The target is human tumor necrosis factor alpha-induced protein 8-like protein 1.

Target sequence: MDTFSTKSLALQAQKKLLSKMASKAVVAVLVDDTSSEVLDELYRATREFTRSRKEAQKMLKNLVKVALKLGLLLRGDQLGGEELALLRRFRHRARCLAMTAVSFHQVDFTFDRRVLAAGLLECRDLLHQAVGPHLTAKSHGRINHVFGHLADCDFLAALYGPAEPYRSHLRRICEGLGRMLDEGSL

Starting nanobody, numbered sequentially along the chain: QVQLVESGGGLVQPGGSLRLSCAASGFTLSSYLTTWVRQAPGKGPEWIAVIYRDGSTLRTDSTKGRFTISRDNAKNTLYLQMTSLKPEDTALYYCAKFDTSTSGSGYRGPGTQVTVSS

The predicted pose of the binder on its target:
């Protein structure tokens, strides 16, 4: 049985990133329960698509590390006004993308993977710009790897296709995205 | 029975304005996330804007602020105010409701055609 857990990965990455901050300075895990459930289903879909636990774990590890590093930049007040404006645009585009993704799942519209792929690459570019000099080339590589996989048109076609387990993974992903949108946490 | 019926489409010249309406029956609009989506010929559907239960809104950047979603709870009607219309806005415009508690249970209306041409 695959025991992958986004929360466990985030806690391990948090410990590693913050191990030298003193034992009493705890930075909260930035991935909440709904987000981690979505990411767990994304992991399972990625594992199905790549036929590789190792590749799926790598994608999720990169995503979690980027999210944690962004969270630390925000909590540390390290971003200026222009960079914060870029992050607001990023969040805005990500919310629009989530609505689009849920729309293709819930409503009788014809799925178009190119719409999702273009939106994902726009989000990638905004994130690169917003965190620019604050993250290393390695971290920018992690951003490229994550969004490259998510925007892969063959992956999106499989995810939105009729076959199990993709149908079940997509359903659970969209239920989580819908809750995040409804609650304002996305 | 849930119904959504769009109206207000038509032929308009570039630079013009239109207000689309979506009359809802069989459910209360303010109890759900409701949206406008458009589909141009030969293109996939494009989400435009959503209004949340509390009345706050989110809209796509692709229309560059020209389109505004709103709701009149007393009339149970959703609106899309469109300004500075361009030929590329030509599409069939749908309103839709989403059920965030149940996968695959959203509804849309039949749509209203907007054609932007000289």
């Amino acid at each position: 049985m695959d025991t992958f857990s986004t929360k466990s990965l985030a806690l391990q990455a948090q410990k590693k990133l913050l191990s030298k901050m003193a034992s009493k300075a705890v930075v909260a895990v930035l991935v909440d329960d709904t987000s981690s459930e979505v990411l767990d289903e994304l992991y399972r879909a990625t594992r199905e698509f790549t036929r590789s636990r190792k590749e799926a774990q790598k994608m999720l590890k990169n995503l979690v590390k980027v999210a944690l590093k962004l969270g630390l930049l925000l909590r540390g007040d390290q971003l200026g006004g222009e960079e914060l404006a870029l992050l607001r645009r990023f969040r805005h585009r990500a919310r629009c993308l989530a609505m689009t993704a849920v729309s293709f799942h819930q409503v009788d519209f014809t799925f178009d993977r190119r719409v999702l792929a273009a939106g994902l690459l726009e989000c990638r570019d905004l994130l690169h710009q917003a965190v620019g000099p604050h993250l290393t080339a390695k971290s920018h590589g992690r951003i490229n790897h994550v969004f490259g996989h998510l925007a892969d048109c063959d992956f999106l076609a499989a995810l939105y296709g009729p076959a199990e387990p993709y149908r079940s993974h997509l359903r659970r992903i969209c239920e989580g995205l819908g809750r995040m949108l409804d609650e304002g946490s996305l | 029975q849930v119904q959504l019926v769009e109206s207000g489409g038509g032929l308009v010249q570039p630079g013009g304005s239109l207000r689309l309406s979506c009359a809802a029956s069989g459910f209360t609009l303010s109890s759900y996330l409701t949206t406008w989506v458009r589909q141009a010929p030969g293109k996939g559907p494009e989400w435009i804007a959503v209004i949340y239960r509390d009345g706050s809104t989110l809209r796509t950047d692709s229309t560059k602020g020209r389109f505004t979603i709103s709701r009149d709870n007393a009339k149970n009607t959703l609106y899309l105010q469109m300004t500075s219309l361009k030929p590329e806005d030509t599409a069939l415009y749908y309103c839709a409701k989403f059920d965030t508690s149940t996968s695959g249970s959203g509804y849309r209306g039949p749509g209203t055609q907007v054609t932007v041409s000289s």

All structures and outcomes below were computed, so they are plausible predictions that no measurement has confirmed.

## Mutant 1: R53K+T102P

Predicted affinity increased with R53K+T102P, and this mutant became the current lead. In CDR2, lysine kept the salt bridge that arginine had made with target D182. In CDR3, position 102 went from grazing target Q106 to grazing E175. Proline may have stiffened the loop, but the contacts do not explain the gain.

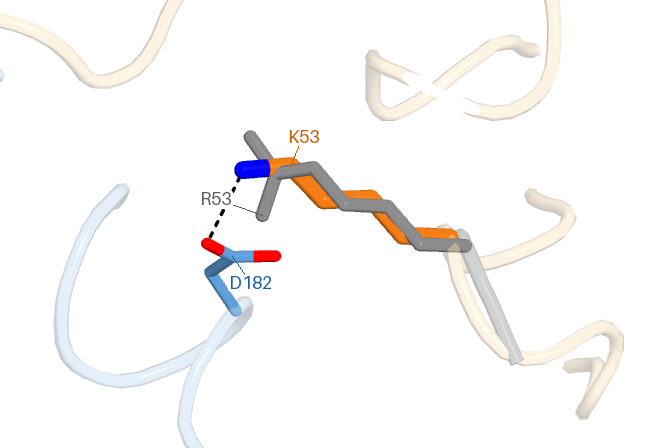
R53K beside target D182, with the old side chain gray, the new one orange and the target blue. Dashes in these pictures mark polar contacts in a single prediction; some don't hold up in repeat predictions, and the text doesn't count them.

## Mutant 2: T100Y+S103E

The CDR3 edits T100Y+S103E weakened the modelled interaction and were dropped. Tyrosine lay against target G178, as threonine had. Binder S103 had made a backbone hydrogen bond to target E175, whereas glutamate found no stable partner, perhaps because the two acids repelled each other.

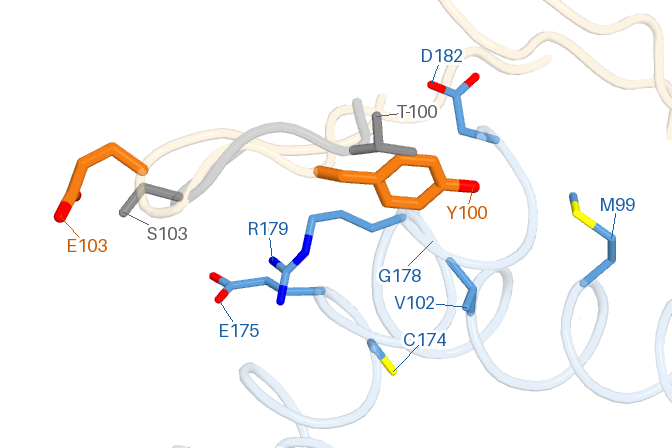
T100Y+S103E near target E175, G178 and D182.

## Mutant 3: K53G+R59N

With K53G+R59N in CDR2, predicted affinity fell sharply. No reliable pose emerged, so the new contacts are unknown. Glycine removed the charge that had paired with target D182, a plausible cost, while binder R59 had bonded to target H92 through its backbone.

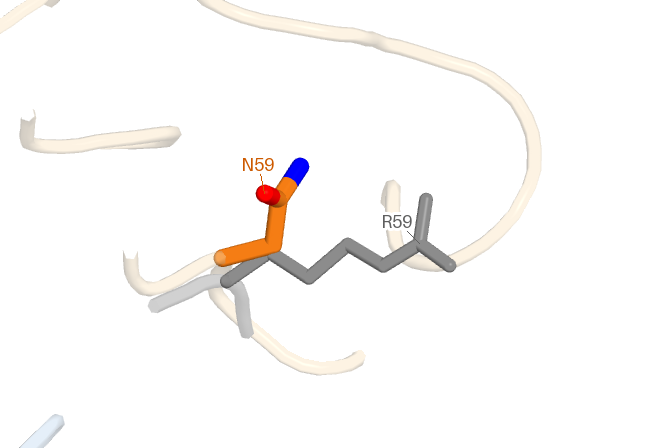
R59N, with no target residue close enough to draw.

## Mutant 4: F98Y+G106L

F98Y+G106L, both in CDR3, was expected to hurt badly, and the binder's placement became uncertain. Its F98 had nestled among target M99, V102, S103, Q106 and V107, and its G106 backbone had bonded to target Q106. Both edits added bulk where there may have been little room.

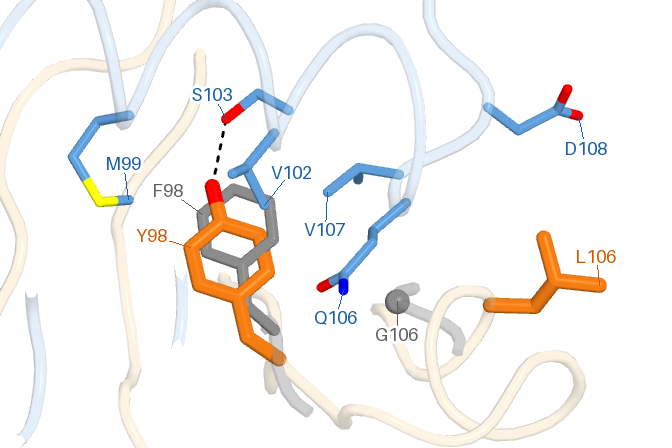
F98Y+G106L near target M99, S103, Q106 and V107.

## Mutant 5: K53R+G106N

The modelled interaction became much weaker with K53R+G106N, which gave no dependable pose. Arginine had already paired with target D182 in the starting design, so suspicion falls more on asparagine, which may have disturbed the close backbone approach to target Q106.

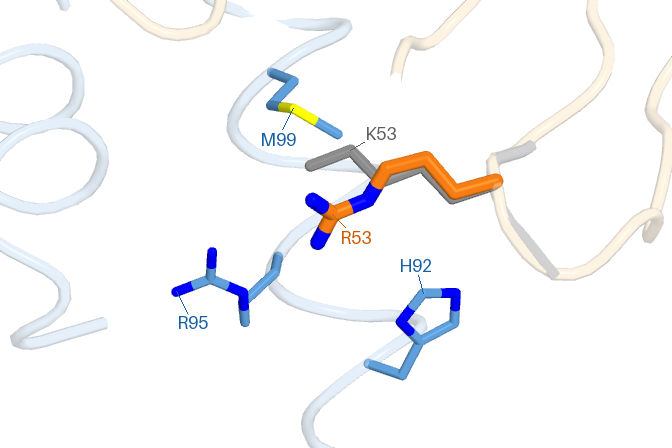
K53R near target H92, R95 and M99, with the earlier binder overlaid on the mutant's pose.

## Mutant 6: R59D+A96M

R59D+A96M left predicted affinity about the same, and the current lead stayed. Binder position 59 kept its backbone bond to target H92 despite the charge reversal. At the base of CDR3, methionine extended alanine's contact with target V107 to S103 and F109. Lost hydrogen bonds to target R95 and H92 elsewhere may have offset that packing.

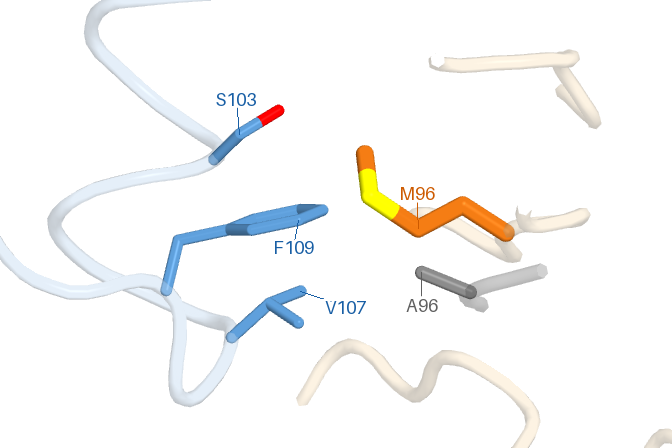
A96M beside target S103, V107 and F109.

## Mutant 7: K97V+F98W

A large decrease in predicted affinity followed K97V+F98W in CDR3, and the complex could not be modelled with confidence. Binder K97 had only brushed target V107, but F98 had sat snugly on the helix running from target M99 to V107. Tryptophan may have been too large there.

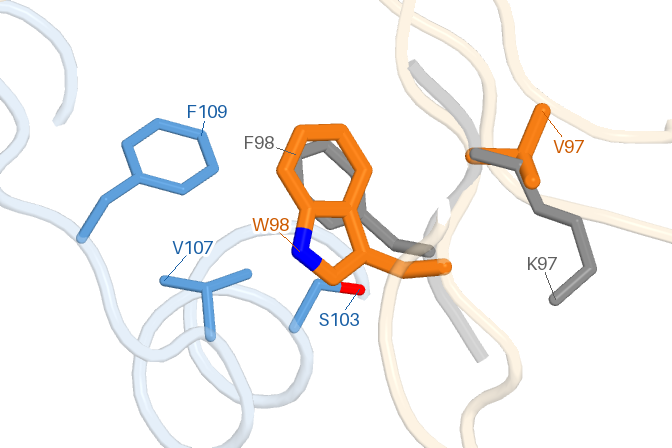
K97V+F98W near target S103, V107 and F109, with the earlier binder overlaid on the mutant's pose.

## Mutant 8: K53N+T100S

K53N+T100S was expected to hurt binding. The short, neutral asparagine lost lysine's salt bridge and packing with target D182. Serine stayed against target G178 and added a hydrogen bond to D182, which apparently could not replace the charge pair.

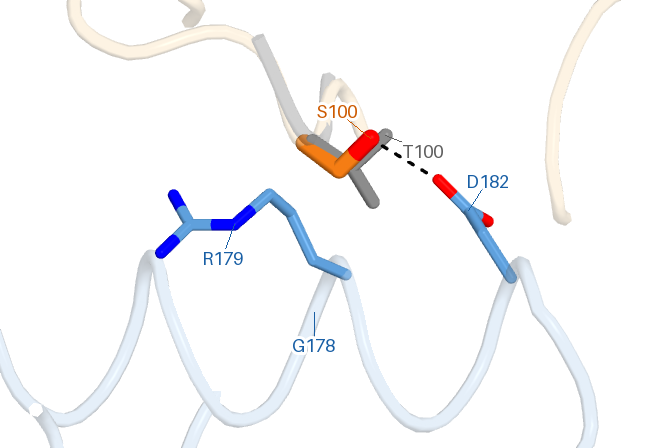
T100S beside target G178, R179 and D182.

## Mutant 9: Y52F+G106S

Y52F+G106S strengthened the modelled interaction, and both edits joined the current lead. Without its hydroxyl, the CDR2 ring gave up a hydrogen bond to target R95 and rested against D182 as well as L181. Serine replaced glycine's backbone bonds to target Q106 with packing and a hydrogen bond to that residue's backbone. Binder K53 also gained a backbone bond to target D182. Either edit could have driven the gain.

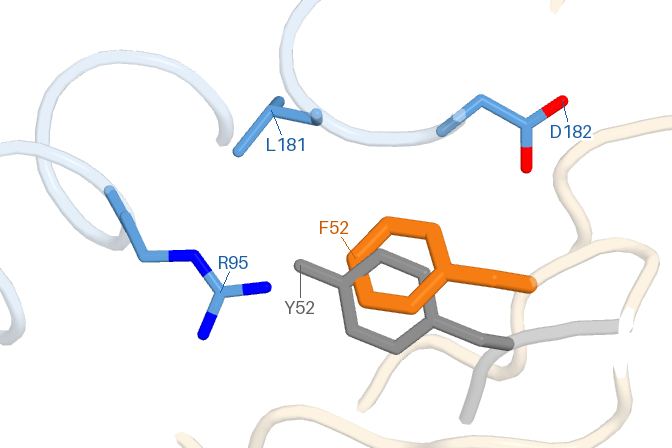
Y52F beside target R95, L181 and D182.

## Mutant 10: F52Y+K53H

Predicted affinity decreased with F52Y+K53H, and the binder adopted a different pose. The two CDR2 residues left target L181 and D182: tyrosine now met target C96 and T100, and histidine lay on M99. Histidine is shorter than lysine and mostly uncharged, so it may have been unable to anchor the loop at D182.

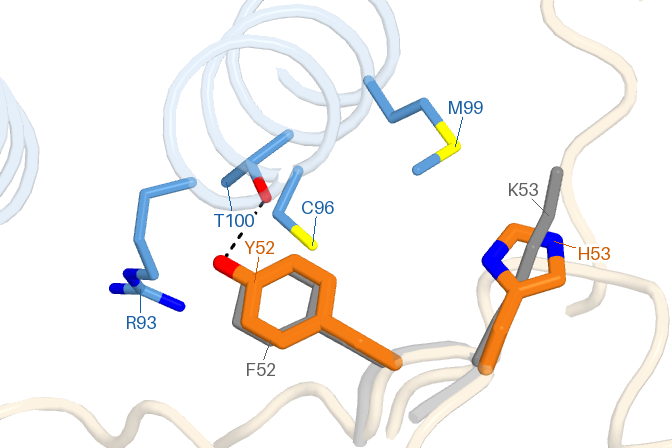
F52Y+K53H near target C96, M99 and T100, with the earlier binder overlaid on the mutant's pose.

## Mutant 11: T35W+S101R

T35W+S101R made little difference to predicted affinity and was not kept. In CDR1, threonine had hardly reached target M99, while tryptophan covered M99, V102 and S103 and hydrogen-bonded to the last. The CDR3 arginine found no lasting contact. Binder V37 and P45 lost their hold on target F109, so one patch may have been traded for another.

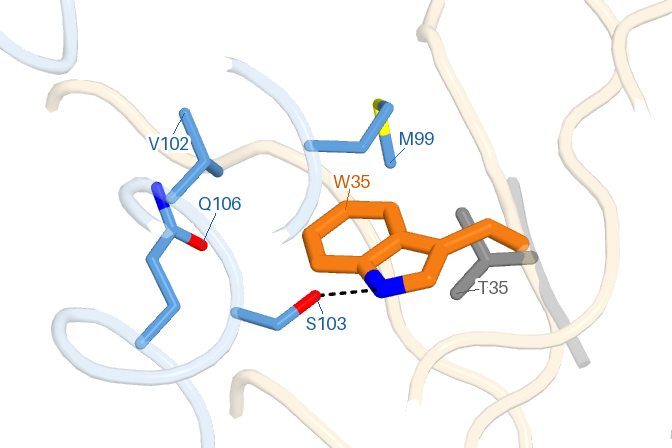
T35W beside target M99, V102, S103 and Q106.

## Mutant 12: L33N+R59N

L33N+R59N made the modelled interaction far weaker. In CDR1, leucine had covered target G178 and D182, whereas asparagine hydrogen-bonded to D182 and left G178. Binder position 59 remained at the fringe of target H92 and C96. This suggests that nonpolar bulk at position 33 was worth more than a new polar bond.

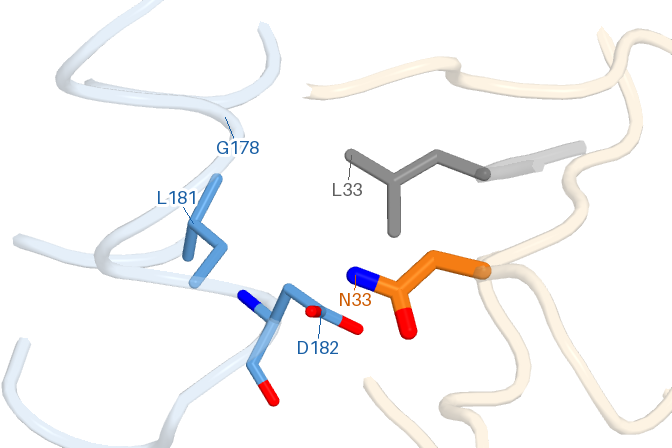
L33N beside target G178, L181 and D182.

## Mutant 13: F52Y+P102N

Predicted affinity dropped steeply with F52Y+P102N, and no trustworthy pose remained. Binder F52 had leaned on target L181 and D182, while P102 had merely skimmed E175. The restored hydroxyl or a looser CDR3 could have been responsible.

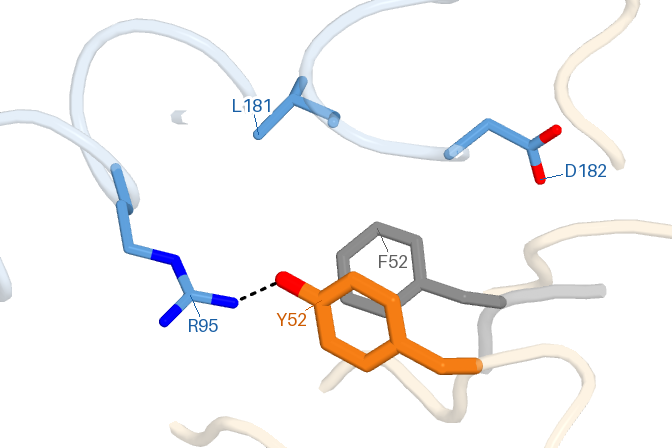
F52Y near target R95, L181 and D182.

## Mutant 14: K53R+L58F

The CDR2 pair K53R+L58F was expected to hurt greatly. Arginine preserved the salt bridge to target D182 but lost lysine's packing and backbone bond there. Phenylalanine added target H92 to leucine's contacts with R95 and C96. Fit at D182 may therefore matter as well as charge, although the bulkier ring could share the blame.

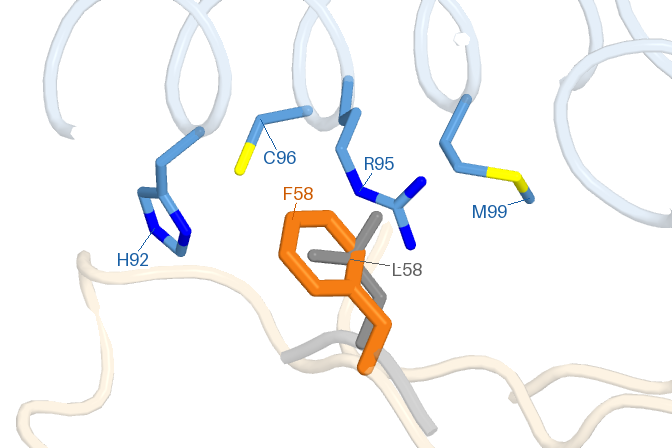
L58F beside target H92, R95, C96 and M99.

## Mutant 15: V50Y+T100W

The modelled interaction held roughly steady with V50Y+T100W, and neither edit was carried forward. In CDR2, tyrosine touched target M99 as valine had. Tryptophan spread over target V102, G178 and D182, hydrogen-bonding to the last two. However, threonine's backbone bond to target R179 disappeared, as did framework contacts with target F109 and C96, possibly cancelling the gains.

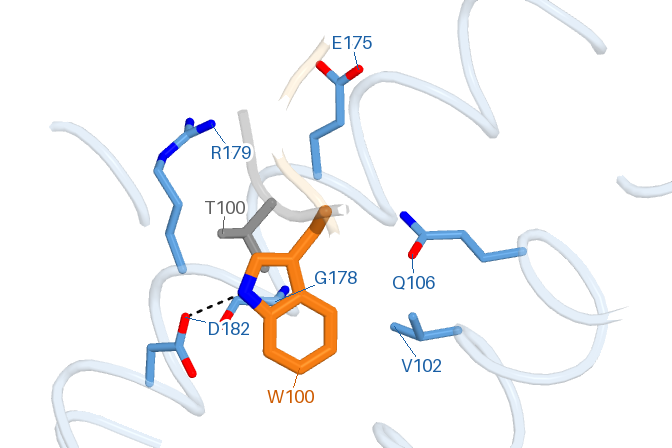
T100W near target V102, G178, R179 and D182.

## Mutant 16: L58I+F98Y

L58I+F98Y lowered predicted affinity by a wide margin. Isoleucine held target R95 but lost C96. Tyrosine retained phenylalanine's contacts and added a hydrogen bond to target S103, yet binder K53 lost its packing and backbone bond with target D182. Accommodating the hydroxyl may have shifted the binder at that anchor.

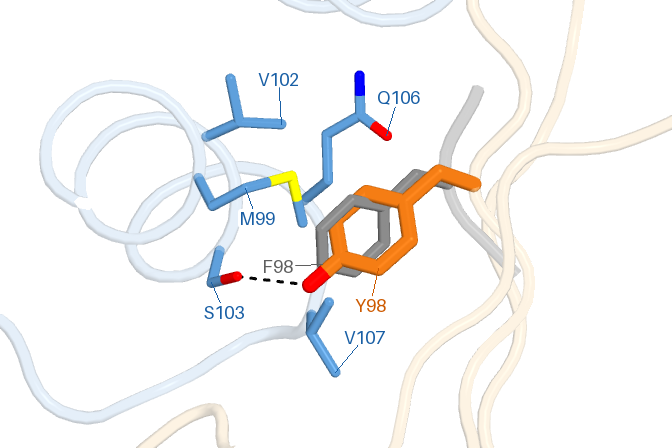
F98Y among target M99, V102, S103, Q106 and V107.

## Mutant 17: F98L+S101T

F98L+S101T raised predicted affinity by a wide margin and became the current lead. Leucine kept only target M99 from phenylalanine's broad footprint, while threonine lay loosely near target E175 and R179. Binder P45 regained contact with target F104. A smaller residue at 98 may have let the surfaces settle together, which fits the poor showing of every mutant with tyrosine or tryptophan there, but neither edit was tested alone.

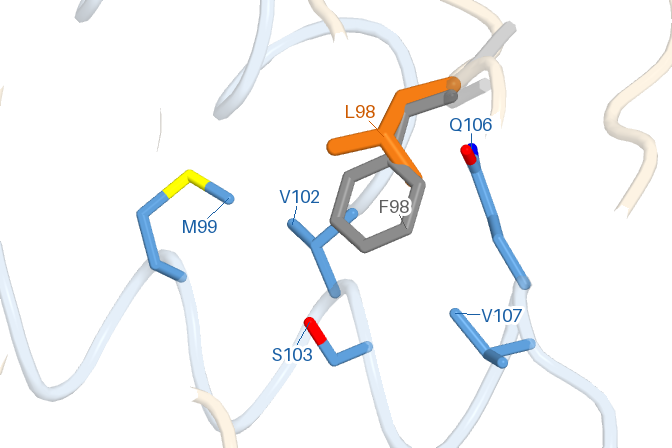
F98L among target M99, V102, S103, Q106 and V107.

## Mutant 18: D99H+T101F

D99H+T101F in CDR3 was expected neither to help nor to hurt, and was not adopted. Histidine kept the backbone bond to target Q106, packed against Q106 and E175, and removed a negative charge close to E175. Phenylalanine settled on target R179. These contacts look favorable and leave the flat outcome unexplained.

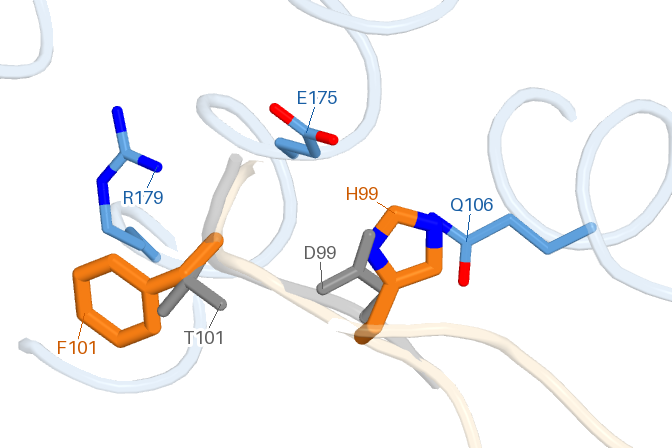
D99H+T101F beside target Q106, E175 and R179.

## Mutant 19: L58E+D99T

Predicted affinity was essentially unchanged by L58E+D99T, so the current lead stood. Glutamate exchanged leucine's packing against target R95 and C96 for a salt bridge to R95 and a hydrogen bond to H92, perhaps an even trade. Threonine preserved the backbone bond to target Q106, and removing the charge near target E175 again brought no evident benefit.

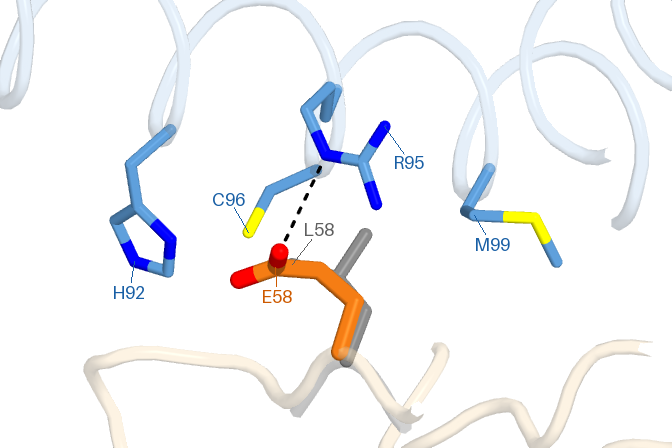
L58E beside target H92, R95, C96 and M99.

## What this target wants from a binder

The best design was mutant 17, carrying Y52F+R53K+F98L+S101T+T102P+G106S. Its interface was confidently modelled, and its predicted affinity was far above that of the starting nanobody.

Final sequence: QVQLVESGGGLVQPGGSLRLSCAASGFTLSSYLTTWVRQAPGKGPEWIAVIFKDGSTLRTDSTKGRFTISRDNAKNTLYLQMTSLKPEDTALYYCAKLDTTPSGSSYRGPGTQVTVSS

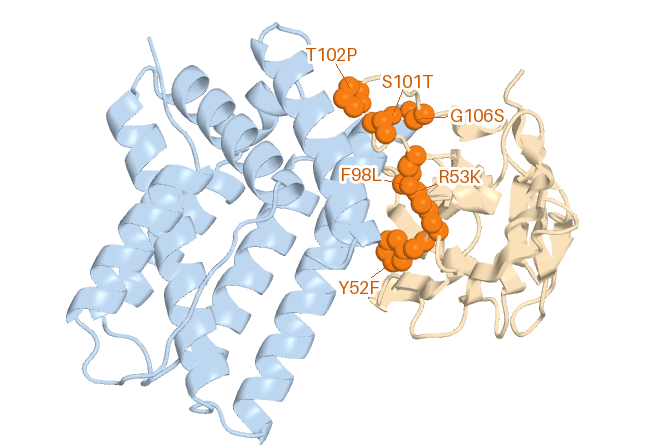
The final complex, with the target pale blue, the binder pale orange and the side chains that differ from the start as orange spheres.

Because the edits came in pairs, preferences at single positions are inferences. Around target G178, L181 and D182, the predictions favor a binder lysine at 53 to pair with D182, flanked by nonpolar L33 and F52. Along the target helix from M99 to V107, they favor a modest hydrophobic side chain such as leucine at binder position 98, and a small residue such as serine at 106 to bond with target Q106. The binder's framework completes the interface: V37, P45, Y94 and R108 gather around target F109, W47 covers target C96 and M99, and D61 pairs with target R93.

The predictions argue against replacing binder K53, making position 33 polar, or placing larger rings at 98 or larger side chains at 106. Added bulk at 35, 50, 96 or 100 brought no net gain. Overall, they favor a fit that preserves both the D182 anchor and the framework patch at target F109 over one that simply adds contacts.